# Substitutions in a minibinder against a DUF3291 domain-containing protein

The binder covered a largely nonpolar surface on a DUF3291 domain-containing protein from Microbacteriaceae, formed by a helical face, a neighbouring strand and nearby loops, including the N-terminal segment. All structures and binding effects described here were computed, and they may not hold in an experiment.

Target sequence: MPGSPWTSVLELDPGHEYVVMATRFTVQSRRRLLGIMASTQQLWQSLPTTAGLAGHQFAVAPVRGTLSTLTAWRDRPSLDAFVRGPLHASLATDTRPLMQASRFVDWVTLGSDLPPTWRGADDRLDAA

Starting binder sequence: MSEEDEKRYEELKEKIKENLKKEGSKISDRSVRFLLIALKILKSAGYTVSDFEEFMKALSDNEDFKELYEKFKDDFEDFFN

In silico complex, binder last:
């Protein structure tokens, strides 16, 4: 199953440096995958109005029991505010009982190199 | 999702609920709700009906999801189109 198409929230500036964050959540069992997806619904609905978010996509691998996300942020303070915000905190609390593992990584890339690729994101997540 | 897609989603939801009630199905309300939320997320993200079919095949070891997909396959396909 391929990743979702990239969703642009802001017009990308090719010469601007964006912060990309990748996450990979591994569920305790495949049956819990729908529960994880249900827990993320509120997050997905809020992304178009999230300050500093330039774009996003996700990937579900139901056989492996993984949910992965990619987000691109205009700057580090915007990413930090999102991670520390109540929506992200609530999601972390709701999903923790369903998870076997989680990984996170971020890096800087130029707008001309967005959207990021899943191959590049997975390579970084594997090295984390 | 568009306003039209939201209306189509609610119509599908009601059709499934009425059919399961009429048949006296043992499928849990929780299973129905979780599957419909996943359907909405996948459609809104731009996934195809072929992607949804692959997703449901991977979940078919759960009897509720297997039965829901088998009973309403055509309705799910119509929702994506």
């Amino acid at each position: 199953m391929p990743g979702s198409p990239w969703t642009s929230v802001l017009e990308l500036d090719p010469g601007h440096e964006y912060v990309v964050m990748a996450t990979r959540f591994t569920v305790q069992s495949r049956r819990r995958l729908l529960g994880i997806m249900a827990s993320t619904q509120q997050l997905w609905q809020s992304l178009p109005t999230t300050a500093g978010l330039a774009g996003h996509q996700f990937a579900v691998a139901p056989v492996r029991g993984t949910l992965s996300t990619l987000t691109a942020w205009r700057d580090r303070p915007s990413l930090d505010a999102f991670v520390r915000g109540p929506l992200h905190a609530s999601l972390a609390t709701d999903t923790r009982p369903l998870m076997q593992a989680s990984r996170f990584v971020d890096w800087v890339t130029l707008g001309s190199d967005l959207p990021p690729t899943w191959r590049g994101a997975d390579d970084r997540l594997d090295a984390a | 999702m568009s306003e039209e897609d939201e209306k189509r989603y609610e119509e599908l939801k009601e059709k499934i609920k009425e059919n399961l009630k009429k048949e006296g199905s043992k499928i849990s309300d929780r299973s129905v709700r979780f599957l419909l939320i996943a359907l909405k997320i996948l459609k809104s993200a731009g996934y195809t009906v072929s992607d949804f079919e692959e997703f449901m095949k991977a979940l078919s070891d759960n009897e509720d999801f297997k039965e829901l997909y088998e009973k309403f396959k055509d309705d799910f396909e119509d929702f994506f189109n």

The 81-residue binder used its second, third and fourth helices and their connecting loops. These lay against the target's helical residues Leu34, Met37, Ala38, Gln41 and Trp44, strand residues Phe58 and Val60, and loop residue Pro62, with a salt bridge to Arg30. Each mutant was made from, and compared with, the best design so far, called the working design.

## 1. Gly46 and Glu54

Methionine in place of the binder's Gly46 and tryptophan in place of Glu54 were predicted to impair binding severely. No reliable pose emerged. Glu54 had hydrogen-bonded to the backbone of target Met1, while Gly46 had made no steady contact. Glycine permits turns that other residues strain to adopt, so either the loop's shape or the lost bond may have mattered.

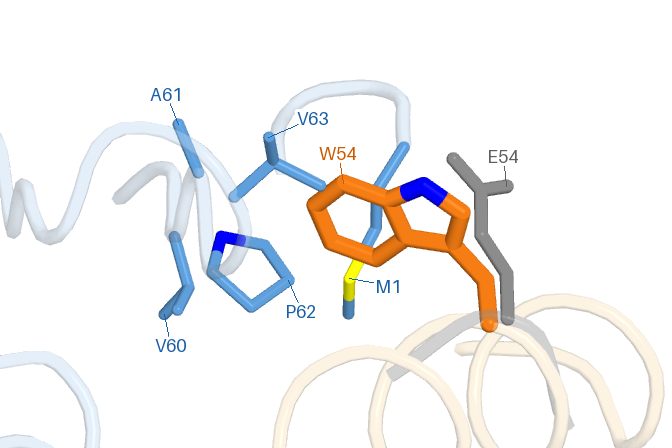
Tryptophan (orange) in place of Glu54 (gray), overlaid on the earlier pose near target Met1, Val60 and Pro62 (blue). In every panel, a dashed line is a polar contact in that particular model; the text follows the consensus of the predictions, so the two can differ.

## 2. Phe34, Gly46 and Asp61

With methionine in place of Phe34, valine in place of Gly46 and asparagine in place of Asp61, the mutant was predicted to bind much worse. Its placement was uncertain. It gave up a ring that had covered target Leu34, Gly35 and Ala38, the charge that had paired with target Arg30, and again the loop glycine. Their effects could not be separated.

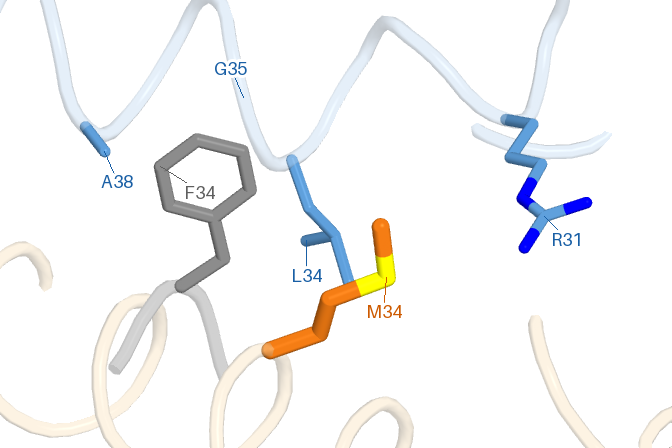
Methionine in place of Phe34, with target Leu34, Gly35 and Ala38.

## 3. Ile41 and Ser44

Methionine in place of Ile41 and glutamine in place of Ser44, both in the second helix, were predicted to improve binding. Isoleucine had contacted target Met37, Gln41, Trp44 and Phe58, whereas methionine kept only Met37, and the glutamine merely grazed Trp44. Elsewhere, the backbone of binder Ala58 gained a hydrogen bond to target Arg30, while binder Ala38 and Leu42 loosened from Met37. These contacts did not clearly explain the gain. The mutant became the working design.

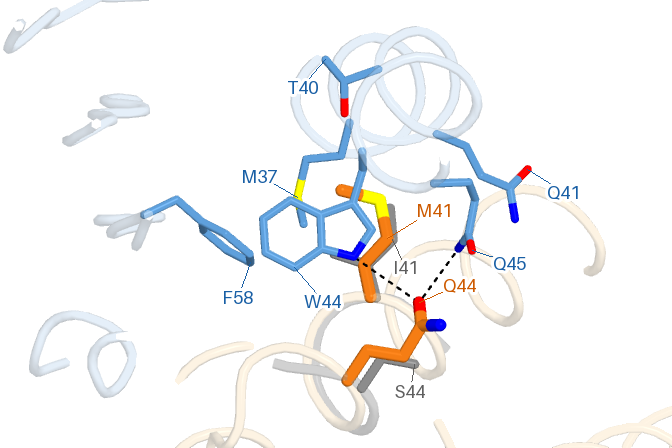
Methionine in place of Ile41 and glutamine in place of Ser44, with target Met37, Gln41, Trp44 and Phe58.

## 4. Glu54 and Leu59

The predicted effect of phenylalanine in place of Glu54 and arginine in place of Leu59 was negative. The binder adopted a different pose. Position 54 left target Met1 for Leu34, and position 59 left Leu34 to hydrogen-bond with target Gln41 and lie against Gln42. A charged side chain probably suited the leucine's nonpolar site poorly.

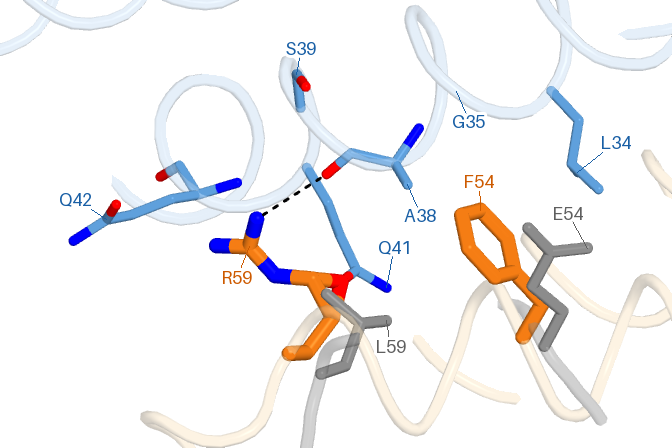
Arginine in place of Leu59 and phenylalanine in place of Glu54, with the earlier binder overlaid on the new pose near target Leu34, Gln41 and Gln42.

## 5. Leu35, Gln44 and Gly46

Tyrosine in place of Leu35, with leucine in place of both Gln44 and Gly46, was predicted to weaken binding greatly. The complex could not be modelled with confidence. The original residues had only brushed target Leu34, Trp44 and Pro5, respectively, so lost contacts explained little. A disturbance of the binder's own fold was possible.

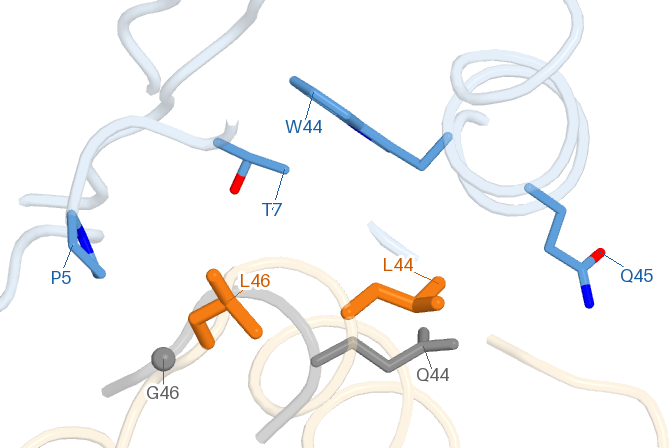
Leucine in place of Gly46 and of Gln44, with target Pro5, Thr7 and Trp44.

## 6. Leu35 and Phe55

A mutant with lysine in place of Leu35 and tyrosine in place of Phe55 scored far below the working design. It had no dependable pose. Phe55, in the third helix, had sat among target Met1, Leu34, Met37, Val60 and Pro62. A hydroxyl may have been costly to bury there, although the lysine could also have been responsible.

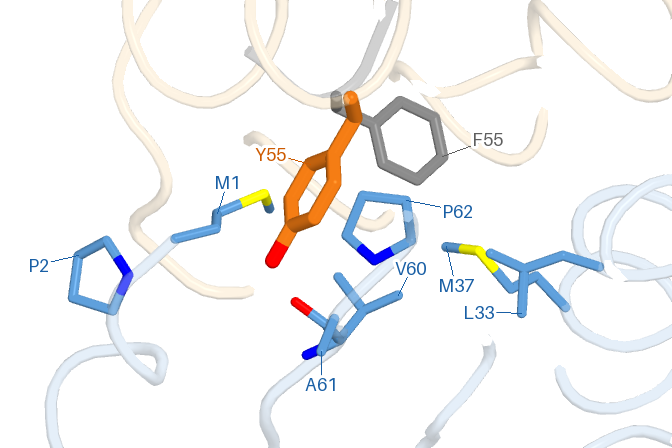
Tyrosine in place of Phe55, overlaid on the earlier pose near target Met37, Val60 and Pro62.

## 7. Tyr47 and Leu59

Proline in place of Tyr47 and aspartate in place of Leu59 were predicted to impair binding sharply. The binder's position was unresolved. Tyr47 had rested against the target's N-terminal segment and Phe58, hydrogen-bonding to the backbone of Pro2, Ser4, Phe58 and Val60. Proline has neither an aromatic ring nor a hydrogen-bond donor, and aspartate put a charge where leucine had met target Leu34.

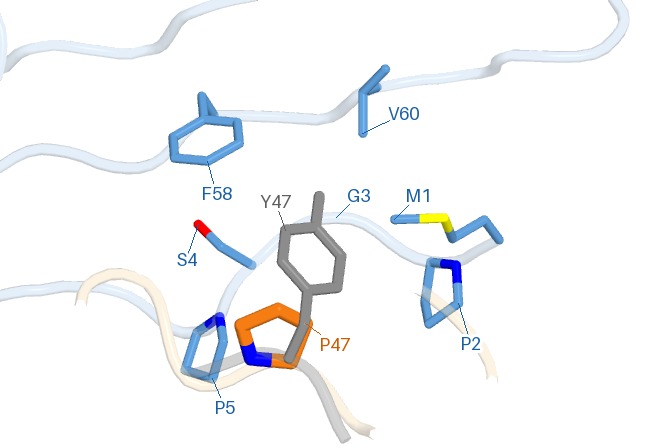
Proline in place of Tyr47, overlaid on the earlier pose near target Pro2, Ser4, Phe58 and Val60.

## 8. Leu42 and Phe55

Methionine in place of Leu42, together with tyrosine in place of Phe55, had a strongly negative predicted effect. Again no convincing pose was found. Leu42 had only skimmed target Met1, Met37, Phe58 and Val60. The tyrosine had now fared badly with two different partners, which suggested that its nonpolar surroundings disfavored the hydroxyl.

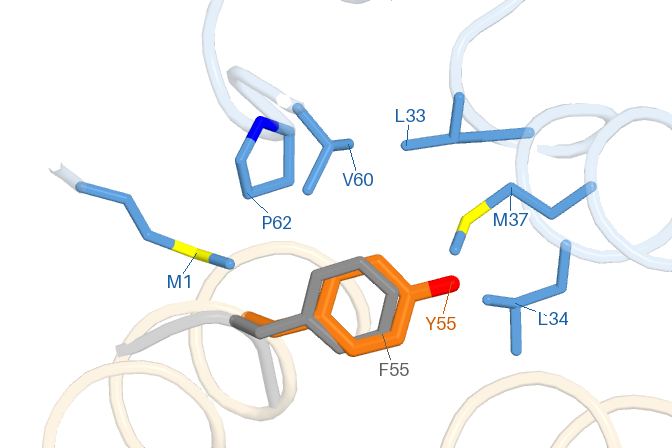
Tyrosine in place of Phe55, overlaid on the earlier pose near target Leu34, Met37, Val60 and Pro62.

## 9. Phe34 and Ala38

With tyrosine in place of Phe34 and phenylalanine in place of Ala38, the mutant was predicted to bind better. Tyr34 kept the contacts with target Leu34, Gly35 and Ala38. Where the binder's alanine had hardly reached the target, Phe38 packed against Leu34, Met37 and Val60, plausibly filling a nonpolar gap. The pair prevailed even though binder Tyr47 lost its contact with Met1 and its hydrogen bond to Pro2, and Glu54 its bond to Met1. Both substitutions were carried forward.

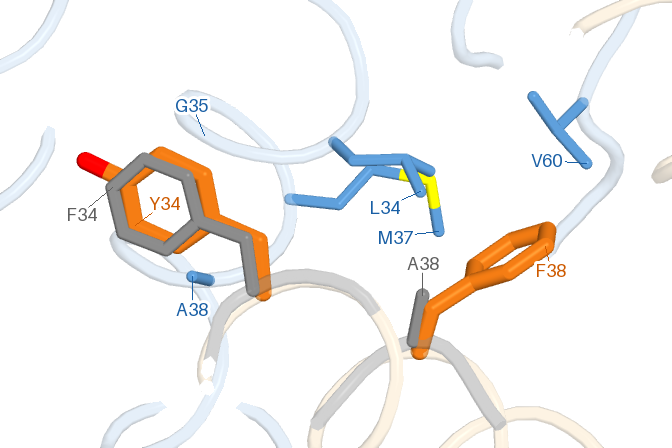
Tyrosine in place of Phe34 and phenylalanine in place of Ala38, with target Leu34, Gly35, Met37, Ala38 and Val60.

## 10. Tyr34 and Lys40

Isoleucine in place of Tyr34 and methionine in place of Lys40 were predicted to weaken binding. Ile34 touched the same target residues, Met40 lost the lysine's faint contact with target Gln41 and Gln45, and binder Glu54 regained Met1. The contacts changed little, but a flat ring may have covered the shallow surface at target Gly35 and Ala38 better than a branched chain.

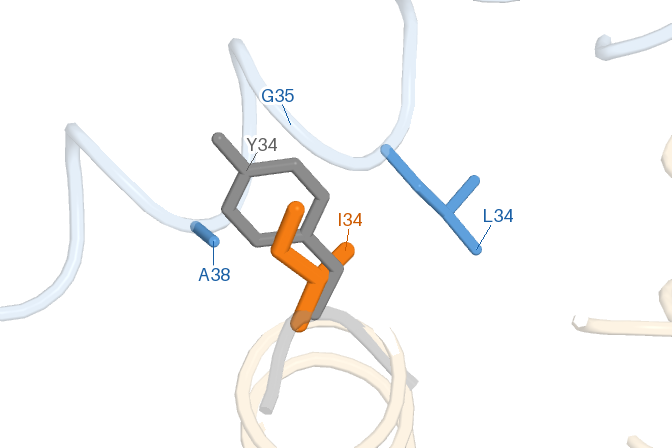
Isoleucine in place of Tyr34, with target Leu34, Gly35 and Ala38.

## 11. Arg33, Phe55 and Ala58

The predicted effect of asparagine in place of Arg33, leucine in place of Phe55 and tyrosine in place of Ala58 was strongly negative. No pose could be trusted. Arg33 had made no steady contact. Leucine offered target Val60 and Pro62 less surface than Phe55 had, and tyrosine may have crowded the spot where Ala58 approached target Pro62 and Arg30.

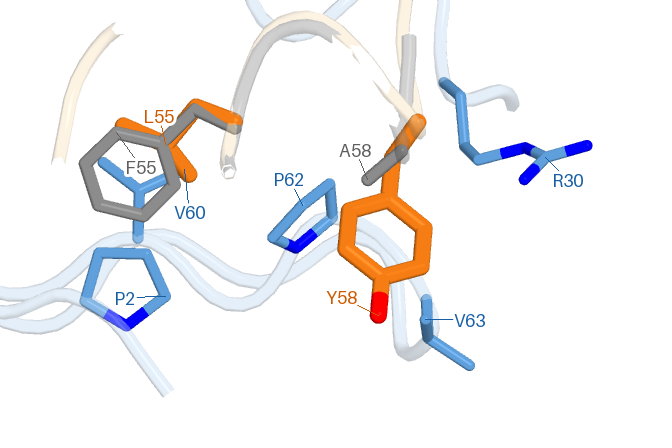
Leucine in place of Phe55 and tyrosine in place of Ala58, with target Arg30, Val60 and Pro62.

## 12. Ala45 and Phe55

Tryptophan in place of Ala45 and valine in place of Phe55 gave a mutant that scored below the working design. Trp45 reached beyond target Phe58 to Met37 and Trp44, but binder Tyr47 lost Phe58. Val55 exchanged target Val60 for Met1, which binder Tyr47, Asp51 and Glu54 also engaged, while Leu59 lost Pro62. The added contacts apparently did not repay the looser hold on the strand.

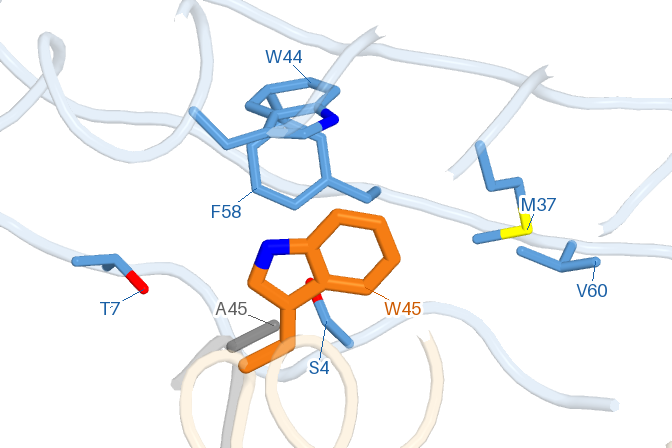
Tryptophan in place of Ala45, with target Met37, Trp44 and Phe58.

## 13. Phe38 and Asp51

Tyrosine in place of Phe38 and glutamate in place of Asp51 left predicted binding essentially unchanged. The pose, however, was different. Tyr38 left the nonpolar patch to hydrogen-bond with target Gln41 and contact Phe58. Unlike the aspartate, which had no steady partner, Glu51 formed a salt bridge with target Arg30 and touched Leu34. The new polar bonds brought no net gain, and the working design was kept.

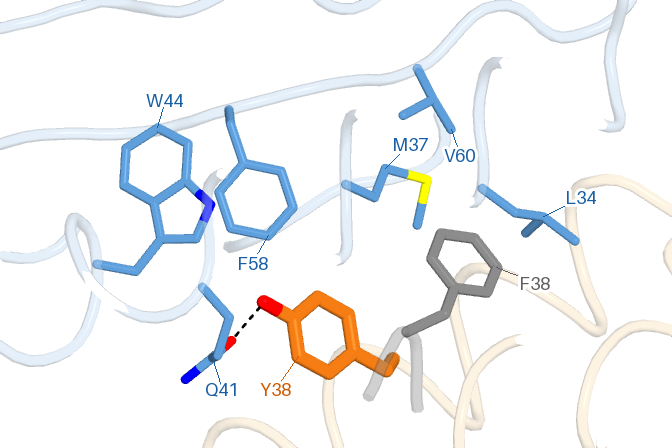
Tyrosine in place of Phe38, with target Leu34, Met37, Gln41, Phe58 and Val60.

## 14. Ile37, Leu59 and Asn62

With leucine in place of Ile37, histidine in place of Leu59 and tyrosine in place of Asn62, the mutant was predicted to bind far worse. It could not be placed reliably. Ile37 had met target Ala38 and Gln41, and Asn62 had grazed Arg31. Histidine, like arginine and aspartate earlier, brought polarity to a position that faced target Leu34, a plausible shared liability.

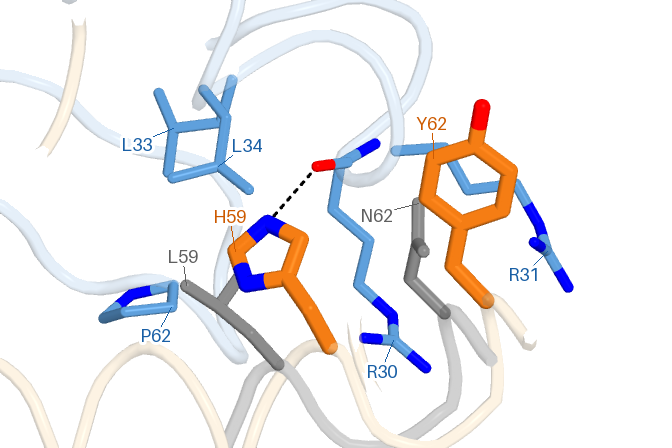
Histidine in place of Leu59 and tyrosine in place of Asn62, with target Arg31, Leu34 and Pro62.

## 15. Tyr34, Gln44 and Asp61

Tryptophan in place of Tyr34, lysine in place of Gln44 and asparagine in place of Asp61 were predicted to impair binding. In an altered pose, Trp34 lay against target Trp44, Gln45, His56 and Phe58, and Lys44 met Pro2. Asn61 only brushed target Gln41. The larger ring, the lost salt bridge to Arg30 or the new lysine could each have displaced the binder.

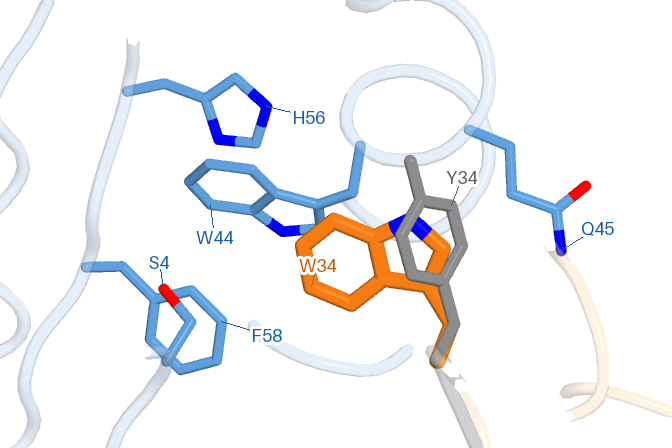
Tryptophan in place of Tyr34, with the earlier binder overlaid on the new pose near target Trp44, Gln45, His56 and Phe58.

## 16. Glu14, Ala58 and Phe65

Lysine in place of Glu14, serine in place of Ala58 and tyrosine in place of Phe65 were predicted to weaken binding substantially. Position 14 stayed clear of the target, and Tyr65 kept target Leu34. Ser58 touched Arg30 but lacked the alanine's backbone hydrogen bond and Pro62 contact. The pose shifted, bringing binder Leu42 and Tyr47 onto target Val60 and taking Tyr47 off Gly3 and Phe58. The serine may have unsettled a close fit.

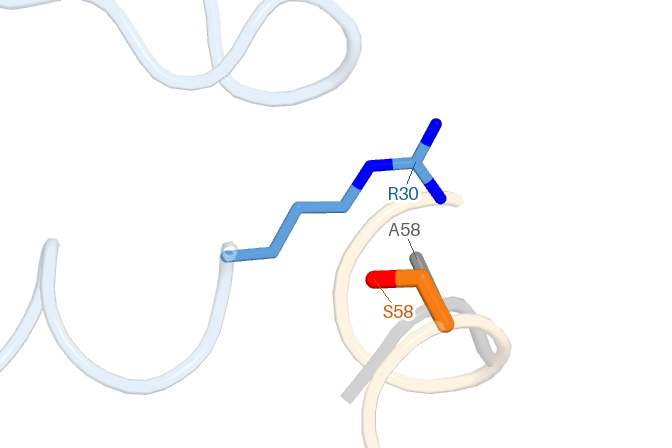
Serine in place of Ala58, with the earlier binder overlaid on the new pose near target Arg30.

## 17. Leu35, Asp51 and Phe65

The mutant with valine in place of Leu35, glycine in place of Asp51 and tryptophan in place of Phe65 scored far below the working design. Its pose was indeterminate. Of the original residues, only Phe65 had pressed firmly on the target, at Leu34. Tryptophan may have been too bulky there, and both valine and glycine favor helices less than the residues they replaced.

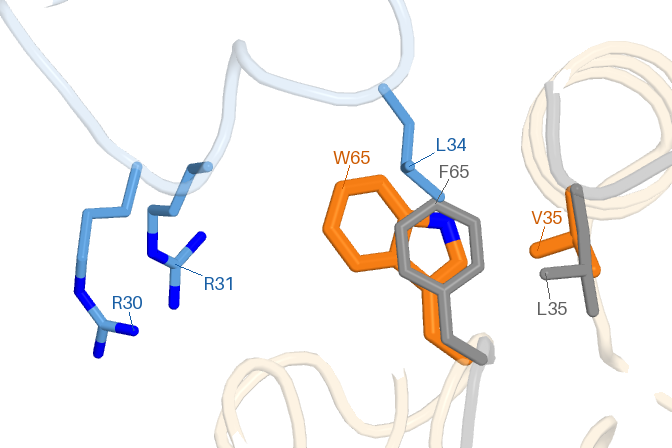
Tryptophan in place of Phe65 and valine in place of Leu35, with target Arg30, Arg31 and Leu34.

## 18. Ile16, Arg33 and Phe65

Valine in place of Ile16, asparagine in place of Arg33 and tyrosine in place of Phe65 were predicted to strengthen binding. Positions 16 and 33 made no steady target contact before or after, and Tyr65 kept target Leu34, so the contacts left the gain unexplained. The result did suggest that Asn33 and Tyr65 had not by themselves caused the losses in mutants 11 and 16. All three substitutions were retained.

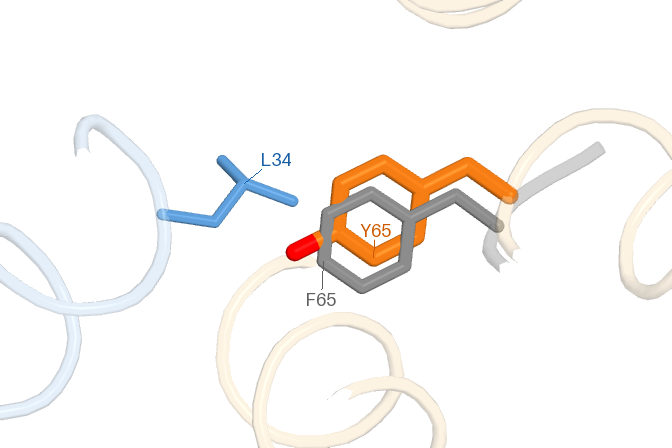
Tyrosine in place of Phe65, with target Leu34.

## The final design

Mutant 18 was the best overall. It carried Val16, Asn33, Tyr34, Phe38, Met41, Gln44 and Tyr65, had a confidently modelled interface, and was predicted to bind far better than the starting design.

Final binder sequence: MSEEDEKRYEELKEKVKENLKKEGSKISDRSVNYLLIFLKMLKQAGYTVSDFEEFMKALSDNEDYKELYEKFKDDFEDFFN

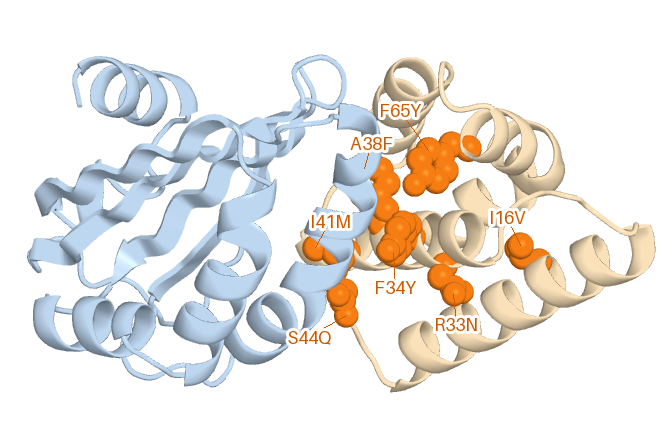
The final complex, with the target in pale blue, the binder in pale orange and side chains that differ from the start as orange spheres.

## What the predictions favored

Because substitutions always came in groups, preferences at single positions remained inferences. The predictions favored broad nonpolar cover of the target's helix. Binder Tyr34 lay over Leu34, Gly35 and Ala38, and Phe38 bridged Leu34, Met37 and Val60, both sites apparently suiting a single aromatic ring. Binder Ile37 and Met41 extended this cover toward target Gln41 and Trp44, while Leu59 and Tyr65 flanked Leu34.

Along the target's strand and loops, the favored arrangement set binder Leu42, a small Ala45 and Tyr47 against Phe58, with Tyr47 hydrogen-bonded to its backbone, and Phe55 against Val60 and Pro62. Target Arg30 was held by the acidic side chain of binder Asp61 and the backbone of Ala58.

The predictions argued against polar or charged residues at binder position 59, a hydroxyl or a smaller side chain at 55, anything larger than alanine at 58, and loss of the charge at 61. Every mutant that replaced Leu35 or Gly46 also fared much worse, although neither residue made much contact, so both appeared worth preserving for the binder's own shape.